# An antibody Fv against the molybdopterin synthase sulfur carrier subunit

The starting design was an antibody Fv lying across helices and loops of the molybdopterin synthase sulfur carrier subunit from Pseudomonadota. All structures and outcomes here were computed, not measured.

Target: MARVVSISSKVRDLTGGLDAFDVEAATVRGLIRALEAKFPGLGDLVENEMSLAIDGEIHQDAMLEPLSPGSEVVLIPRISGG

Starting design: VH: EVQLVQSGAEVKKPGASVKVSCKASGYTFTSYLIHWVRQAPGQGLEWIGGIGPKKGKAYYRRKFQGRVTMTADTSTSTVYMELSSLRSEDTAVYYCAREDWRRLGFDYWGQGTLVTVSS VL: DVQVTQSPSSLSASVGDRVTITCRSSESLRDSEGTDLLSWYLHKPGKAPQLLIYEGSKRASGVPDRFSGSGSGTDFTLTISSLQPEDFATYYCQQSYTVAPTFGQGTKVEIK

Co-folded model of the target and the binder:
């Protein structure tokens, strides 16, 4: 189970106000698929506009990254250029 | 409309390297993963590794770690797989395949590239 | 590592037969949304593999209704309800739950 956290207003709009929630996934790409299934539009938002901090490390091309049990994933808005 | 077009067949000697290309068209290249899968004669499908299309971050099956390198060129929408220190067991058809994060299945495949390793 | 094992390794069948192929995973492939991350492919010599089923039971675009996927968690089945001449091929299951997707050994469906 991974803990997903964000303070982005775009994320809150899609989650109905949730800033944090749990998702069962073993990979980032599985996480993004599960986010889209849980909150329509969230997977697209993450893919197109967010970076991921996984256990405190920022990843810019994270789709193939593994997730450990208890991983924390922070959704961070991308700034221009990345 | 989506197409993955691979480079042509290769014949190599043991100890050499081979580099196979996979040119993508008909979709937004940076939105999908590319994987490489091979099939040796009489064998099943074997995953080799995959590459993220934005920054070229690659992940390899442990068996190939140290012998395979995958790279991506977003300007040409092309992915490359290079396999070094070739052995006869590396004789296979090599496929590139696209993965959609929405489904996690490989929905489009290249036509395959036969790599033959012989003395 | 998550392993998937197919059964049978091969079978002989006639046009019109119902064919069933099984795939067993060493670990559950089910995510928190209840989706099974298991795909099925058809592969003919000289051609690229073709995606038939994704998410355990969903048909890929253009795949005929005679192909269906079922099962859950660790045990999965591909069914061809009425085998057609173009269906003689090798079939593979694949898990994509982990970083390294793994394929089953394959099931060759041959003409009887």
């Amino acid at each position: 189970m991974a803990r997903v956290v964000s303070i982005s207003s775009k994320v809150r709009d899609l989650t109905g106000g949730l800033d944090a929630f749990d998702v069962e996934a073993a990979t980032v790409r599985g996480l993004i698929r599960a986010l889209e299934a849980k909150f329509p539009g969230l997977g697209d938002l993450v893919e197109n506009e967010m970076s991921l901090a996984i256990d405190g490390e920022i990843h810019q091309d994270a789709m193939l990254e593994p997730l450990s049990p208890g991983s924390e994933v922070v959704l961070i808005p991308r700034i221009s250029g990345g | 409309e989506v197409q993955l077009v691979q480079s042509g067949a290769e014949v190599k000697k043991p100890g050499a390297s081979v580099k196979v290309s996979c040119k993508a068209s008909g979709y937004t290249f940076t939105s999908y993963l590319i994987h490489w899968v091979r099939q040796a004669p009489g064998q099943g499908l074997e995953w080799i590794g995959g590459i993220g299309p934005k920054k070229g971050k690659a992940y390899y099956r442990r068996k190939f770690q140290g012998r395979v390198t995958m790279t991506a060129d977003t300007s040409t929408s092309t992915v490359y797989m290079e396999l070094s220190s070739l052995r006869s067991e590396d004789t296979a058809v090599y496929y590139c395949a696209r993965e959609d994060w929405r489904r996690l299945g490989f929905d489009y495949w290249g036509q395959g590239t036969l790599v033959t390793v012989s003395s | 590592d998550v392993q998937v094992t197919q059964s049978p390794s091969s079978l002989s069948a006639s046009v019109g037969d119902r064919v069933t192929i099984t795939c067993r995973s060493s670990e559950s492939l089910r995510d928190s949304e209840g989706t099974d991350l298991l795909s099925w492919y058809l592969h003919k010599p000289g051609k690229a593999p073709q995606l038939l089923i994704y998410e355990g039971s969903k048909r890929a675009s253009g795949v005929p209704d005679r192909f269906s996927g079922s099962g859950s968690g660790t045990d999965f089945t591909l069914t061809i309800s009425s085998l057609q001449p173009e269906d003689f091929a090798t079939y593979y299951c694949q898990q994509s739950y982990t970083v390294a997707p793994t394929f089953g050994q394959g099931t060759k469906v041959e003409i009887k």

Numbering is sequential along each chain. HC and LC mark the binder's heavy and light chains; unprefixed residues are the target's.

HC W101 rested among I32, R33, E36, G43, D44 and M63. Acidic binder residues paired with R29, R33 and K38, and basic ones with D44, E47 and E65. Each candidate was made from, and compared with, the best design so far, called the template.

## The heavy-chain loops and their neighbours

The first candidate was HC K54N + HC K57A + LC V99Q. The lysines had formed salt bridges with E47 and E65, respectively, while the valine lay against T27 and P66. It scored far below the template and could not be placed reliably. Losing two charge pairs was a plausible cause.

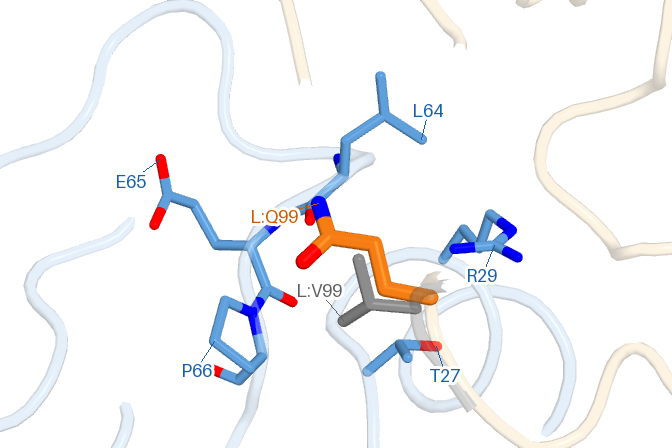
LC V99Q is overlaid on the template's pose near T27 and P66, with the old side chain gray, the new orange and target residues blue. Here and below, any dashes link polar atoms that lie close in one sampled model; a bond that most other predictions lack is treated as absent in the text.

HC G52N + HC W101Q + LC V99W changed a glycine grazing D61 and L64, the nestled tryptophan and the same valine. Predicted affinity was far lower, and the binding geometry uncertain. Lost ring packing or crowding elsewhere could have been responsible.

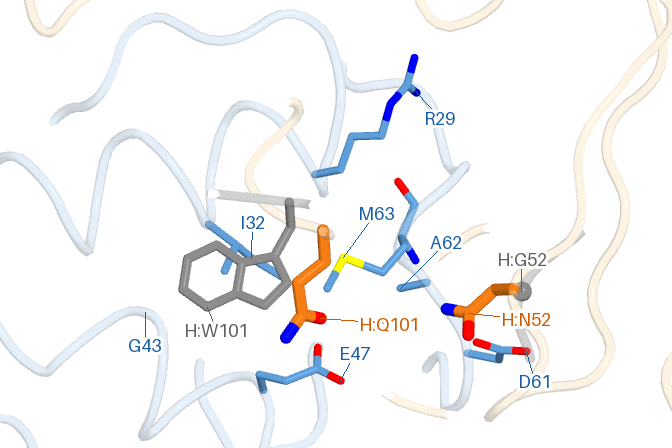
HC W101Q and HC G52N are overlaid on the template's pose near I32, D61 and M63.

HC S31H replaced a serine that only brushed E47. The modelled interaction was essentially unchanged, and the template stayed. Histidine skimmed E47 and N48, apparently adding little.

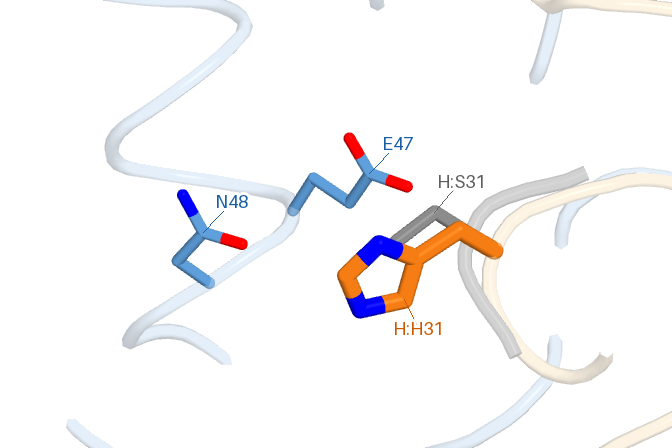
HC S31H is shown beside E47 and N48.

HC K54P + HC W101R removed the lysine contacting E47 and D61 along with the tryptophan. The pair was predicted to destabilize the complex greatly, and no dependable pose emerged. Proline may have distorted its loop, and arginine may have fitted poorly near R33.

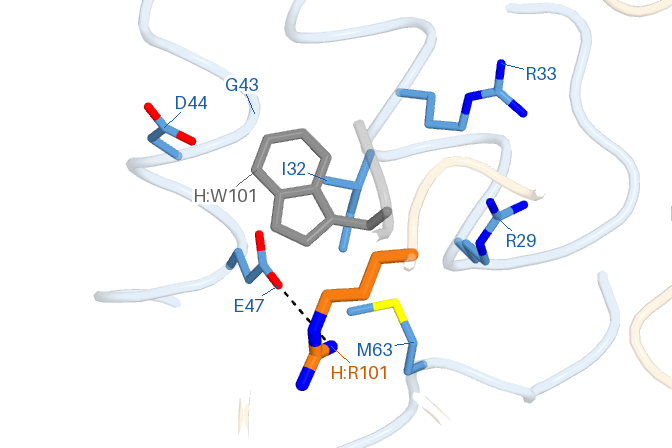
HC W101R is shown among I32, R33, D44 and M63.

HC T30M + HC W101F + LC T98Q altered a threonine at the edge of E47, the tryptophan, and a threonine whose backbone hydrogen-bonded to R29. The modelled interaction became much weaker, with no clear placement. Even another aromatic ring may not replace tryptophan, though the accompanying mutations clouded that inference.

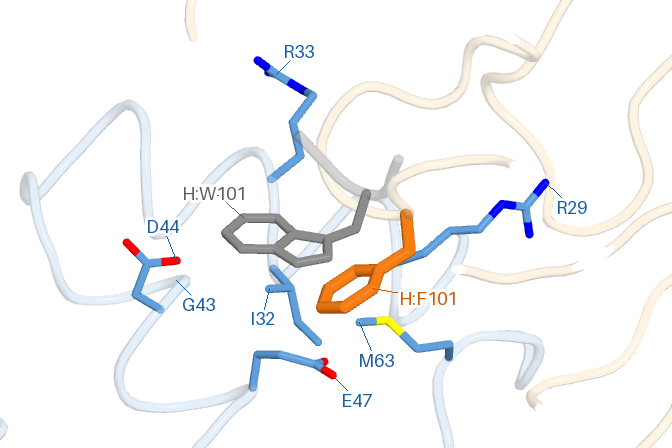
HC W101F is overlaid on the template's pose near I32, R33 and M63.

HC S31F revisited the serine bordering E47. This candidate scored far below the template and lacked a reliable pose. Since histidine had been tolerated, phenylalanine's larger, nonpolar ring perhaps suited this polar edge poorly.

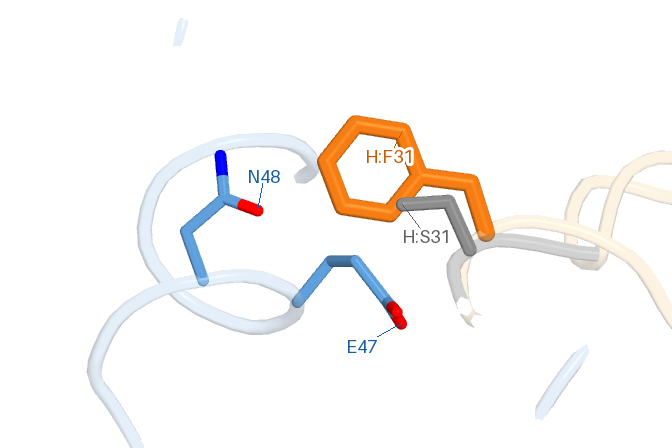
HC S31F is overlaid on the template's pose beside E47 and N48.

HC P53L exchanged a proline in marginal contact with D61. Predicted affinity was higher, and this became the template. Leucine scarcely reached D61 either, and HC Y59 lost its packing against P66, so the contacts did not explain the gain. Removing proline's backbone constraint may have helped.

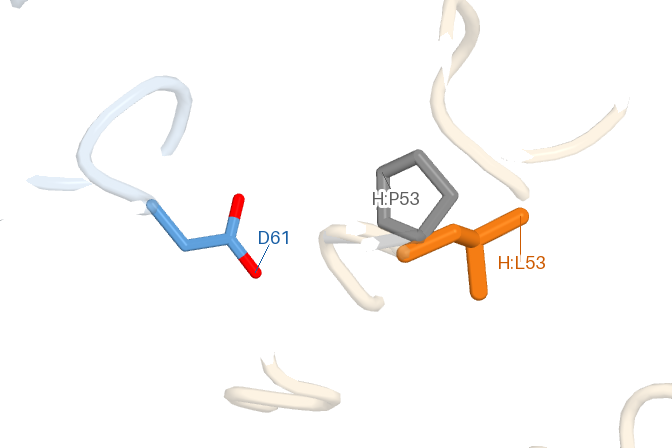
HC P53L is shown beside D61.

HC T30N + HC W101N + HC R102D changed a threonine now without a steady partner, the tryptophan, and an arginine paired with D44. Predicted affinity fell steeply, leaving the pose unresolved. Besides the lost ring, aspartate may have repelled D44.

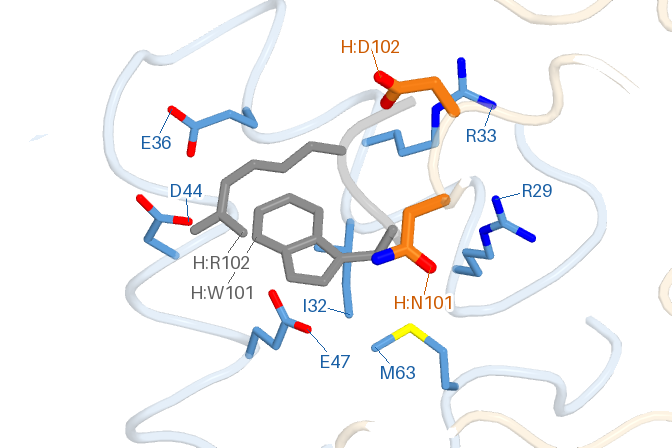
HC W101N and HC R102D are shown near I32, D44 and E47.

## The light-chain loops and the E47–L64 side

LC T35P replaced a threonine that, in this template, only grazed R33. The modelled interaction got weaker. Proline packed against R33 and LC D31 reached A25, but LC E33 lost its packing with A34 and A37, and LC Y97 its hydrogen bond to E24. The stiffer loop probably displaced neighbouring residues.

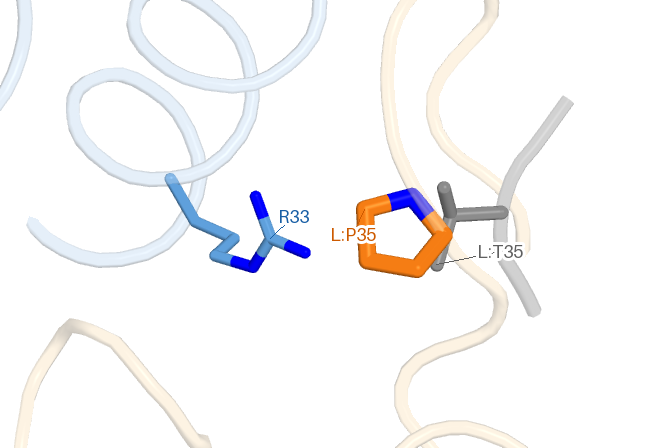
LC T35P is shown beside R33.

HC K54R + LC T98Y + LC V99Y changed the lysine at E47 and D61, the threonine bonded to R29, and the valine against T27, L64 and P66. It scored above the template and replaced it. Arginine kept the E47 salt bridge and hydrogen-bonded to that residue's backbone, though it lay near the like-charged R78. LC Y98 rested on A26, LC Y99 on P66, and LC Y97 gained A25. Either the aromatic packing or the new hydrogen bond could have helped.

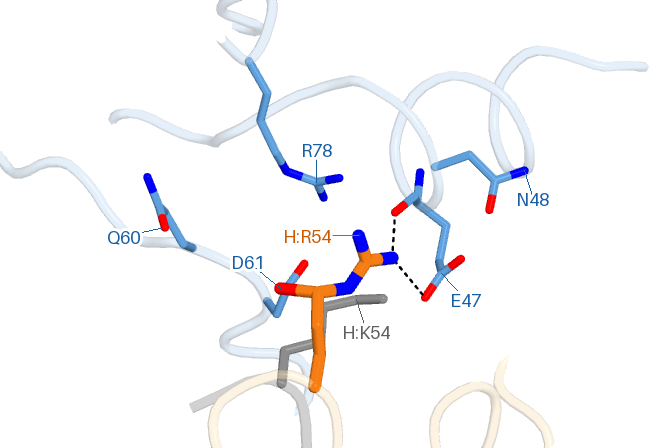
HC K54R is shown with E47, D61 and R78.

HC R54A + HC Y59F + LC Y98T removed that arginine's grip on E47, the hydroxyl of a tyrosine hydrogen-bonded to E65, and the ring on A26. The modelled interaction became far weaker, without a trustworthy pose. Because threonine had served earlier at LC 98, the heavy-chain losses seemed the likelier cause.

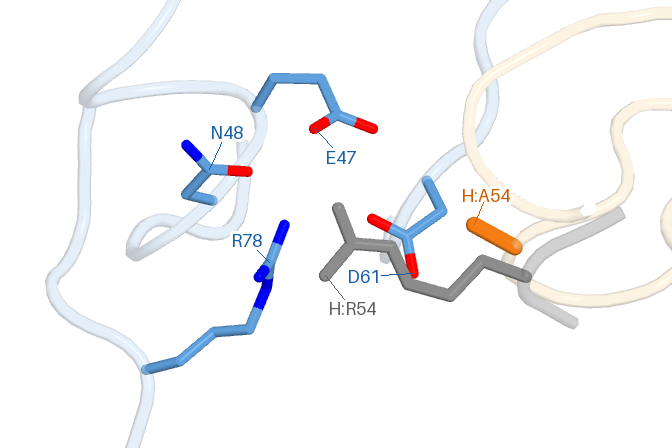
HC R54A is overlaid on the template's pose near E47 and D61.

LC L37I swapped a leucine lightly touching R33 for its isomer. Predicted affinity held level, and the mutation was not kept. Isoleucine remained just as peripheral, which probably explained the tolerance despite small shifts elsewhere.

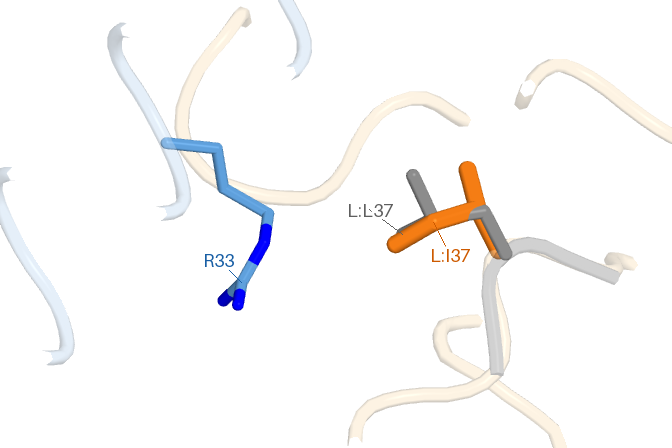
LC L37I is shown beside R33.

LC E33N replaced a glutamate that lay along A34 and A37 and paired with K38. It scored about even with the template, which stayed. Asparagine hydrogen-bonded to the A34 backbone, while HC K57 gained contact with D61 and HC L104 with R33, possibly offsetting the lost salt bridge.

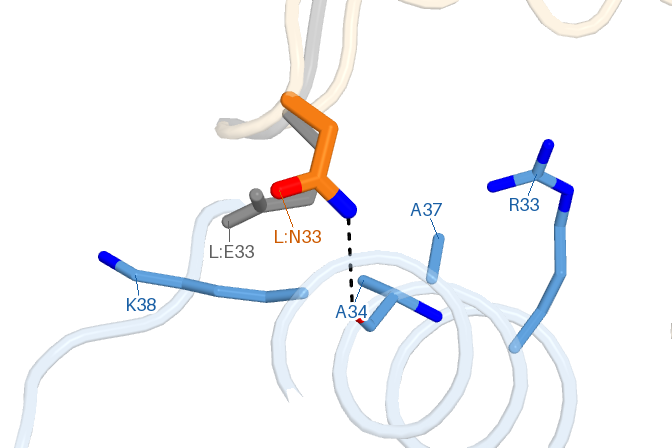
LC E33N is shown with A34, A37 and K38.

HC I51L altered a residue at the fringe of L64. Predicted stability hardly moved, and the template was retained. Leucine made the same glancing contact, suggesting that branching mattered little there.

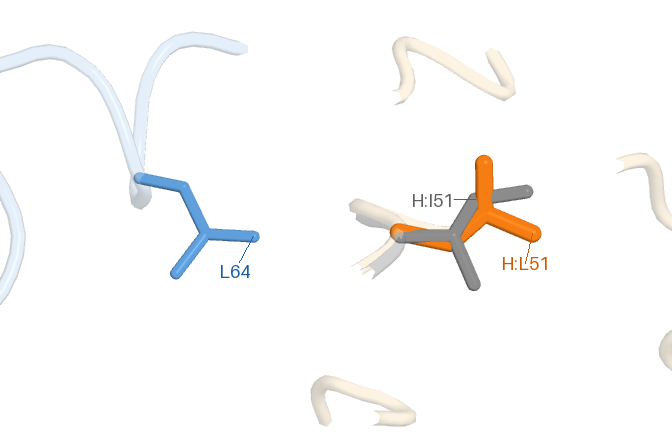
HC I51L is shown beside L64.

## Around the R33 helix and E24

HC R102D + LC E33M + LC Y97R changed the salt-bridge partners of D44 and K38, plus a tyrosine contacting E24, A25 and A26. The combination was predicted to destabilize the complex severely, and its placement was uncertain. Charge reversal opposite D44 was again a suspect, though never tested alone.

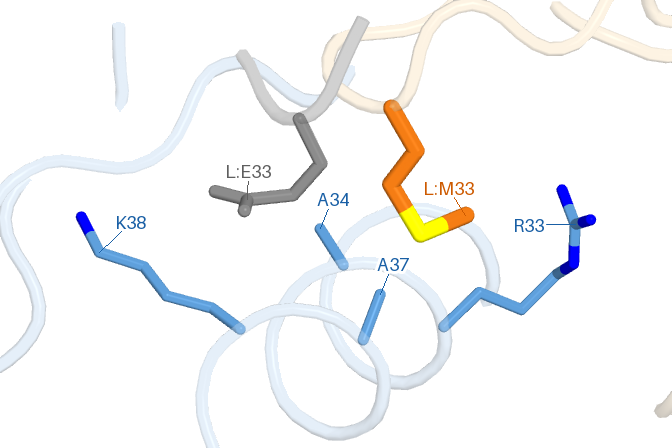
LC E33M is shown with A34, A37 and K38.

HC R54K + LC D31L restored lysine opposite E47 and replaced an aspartate paired with R33. The modelled interaction got stronger, and both mutations entered the template. Leucine packed against A25, G30, R33 and A34, while lysine kept the E47 salt bridge and regained a backbone hydrogen bond to D61. HC W101 and HC R102 gained polar contacts with E47, although LC E33 lost its K38 salt bridge and LC T35 its hold on R33. Covering the helix's small residues with a hydrophobic side chain plausibly helped, but neither mutation was isolated.

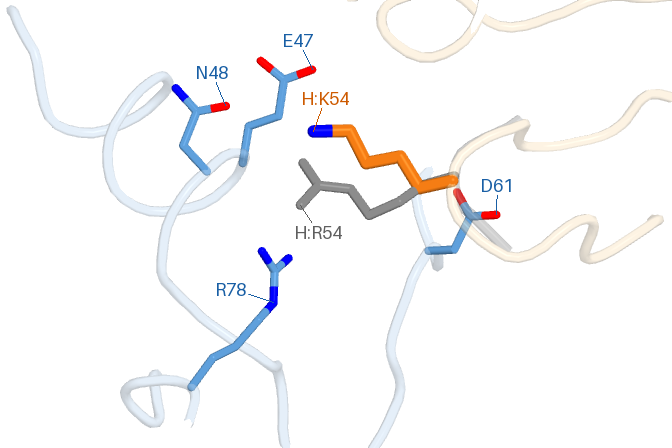
HC R54K is shown with E47, D61 and R78.

HC H35D + LC S32R + LC Y99R put charges in place of a histidine on L64, a serine against V23 and E24, and the tyrosine on P66. Predicted affinity was much lower, with no settled pose. Charged groups probably suited those largely nonpolar contacts poorly.

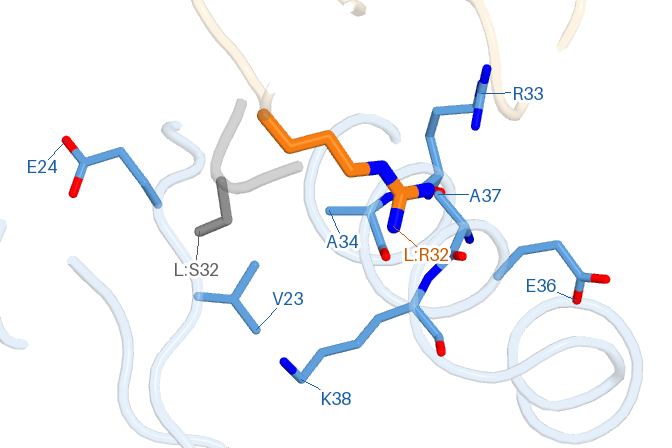
LC S32R is overlaid on the template's pose near V23 and E24.

LC S32T + LC Y97I changed that serine, hydrogen-bonded to the E24 backbone, and the tyrosine covering A25 and A26. The candidate scored below the template. Threonine merely brushed A37, isoleucine skimmed A26 and T27, and packing loosened at HC K54, HC E99 and LC L31. Branching next to the backbone may have spoiled a close fit at either position.

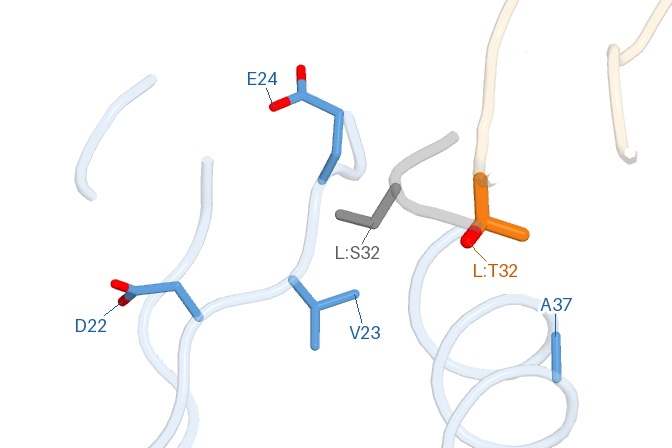
LC S32T is shown with V23, E24 and A37.

## The whole interface

The best design carried HC P53L + LC D31L + LC T98Y + LC V99Y, and its predicted affinity was far higher than the starting design's.

Final design: VH: EVQLVQSGAEVKKPGASVKVSCKASGYTFTSYLIHWVRQAPGQGLEWIGGIGLKKGKAYYRRKFQGRVTMTADTSTSTVYMELSSLRSEDTAVYYCAREDWRRLGFDYWGQGTLVTVSS VL: DVQVTQSPSSLSASVGDRVTITCRSSESLRLSEGTDLLSWYLHKPGKAPQLLIYEGSKRASGVPDRFSGSGSGTDFTLTISSLQPEDFATYYCQQSYYYAPTFGQGTKVEIK

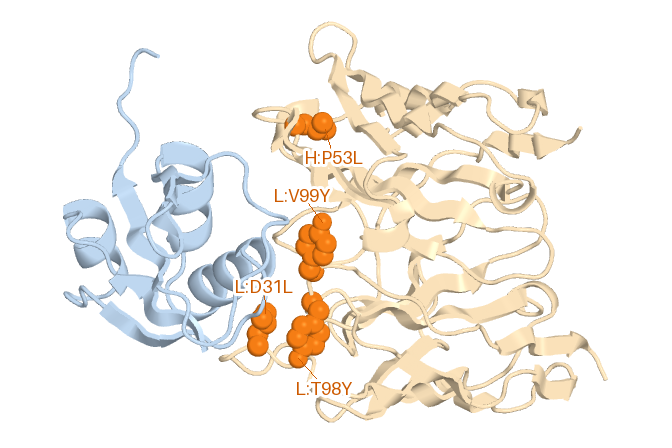
The final complex is shown with the target pale blue, the binder pale orange and side chains differing from the start as orange spheres.

The predictions favored tryptophan at HC 101, against I32, R33 and M63, surrounded by complementary charges. HC E99 faced R29, LC E55 faced R33, HC R102 met D44 and E47, and HC K57 met E65. Lysine or arginine served at HC 54 opposite E47, whereas the K38 salt bridge appeared dispensable.

They also favored leucine at HC 53 and, within combined mutations, hydrophobic cover from leucine at LC 31 and tyrosines at LC 98 and 99. The best design retained LC Y97 over A25 and A26, a small serine at LC 32 against the E24 backbone, and HC L33, HC H35 and HC Y59 around L64.

Single mutations argued against phenylalanine at HC 31 and proline at LC 35. Less directly, combined mutations argued against replacing HC W101, removing the positive charge at HC 54, placing an acid opposite D44, or pressing charges onto L64 and P66.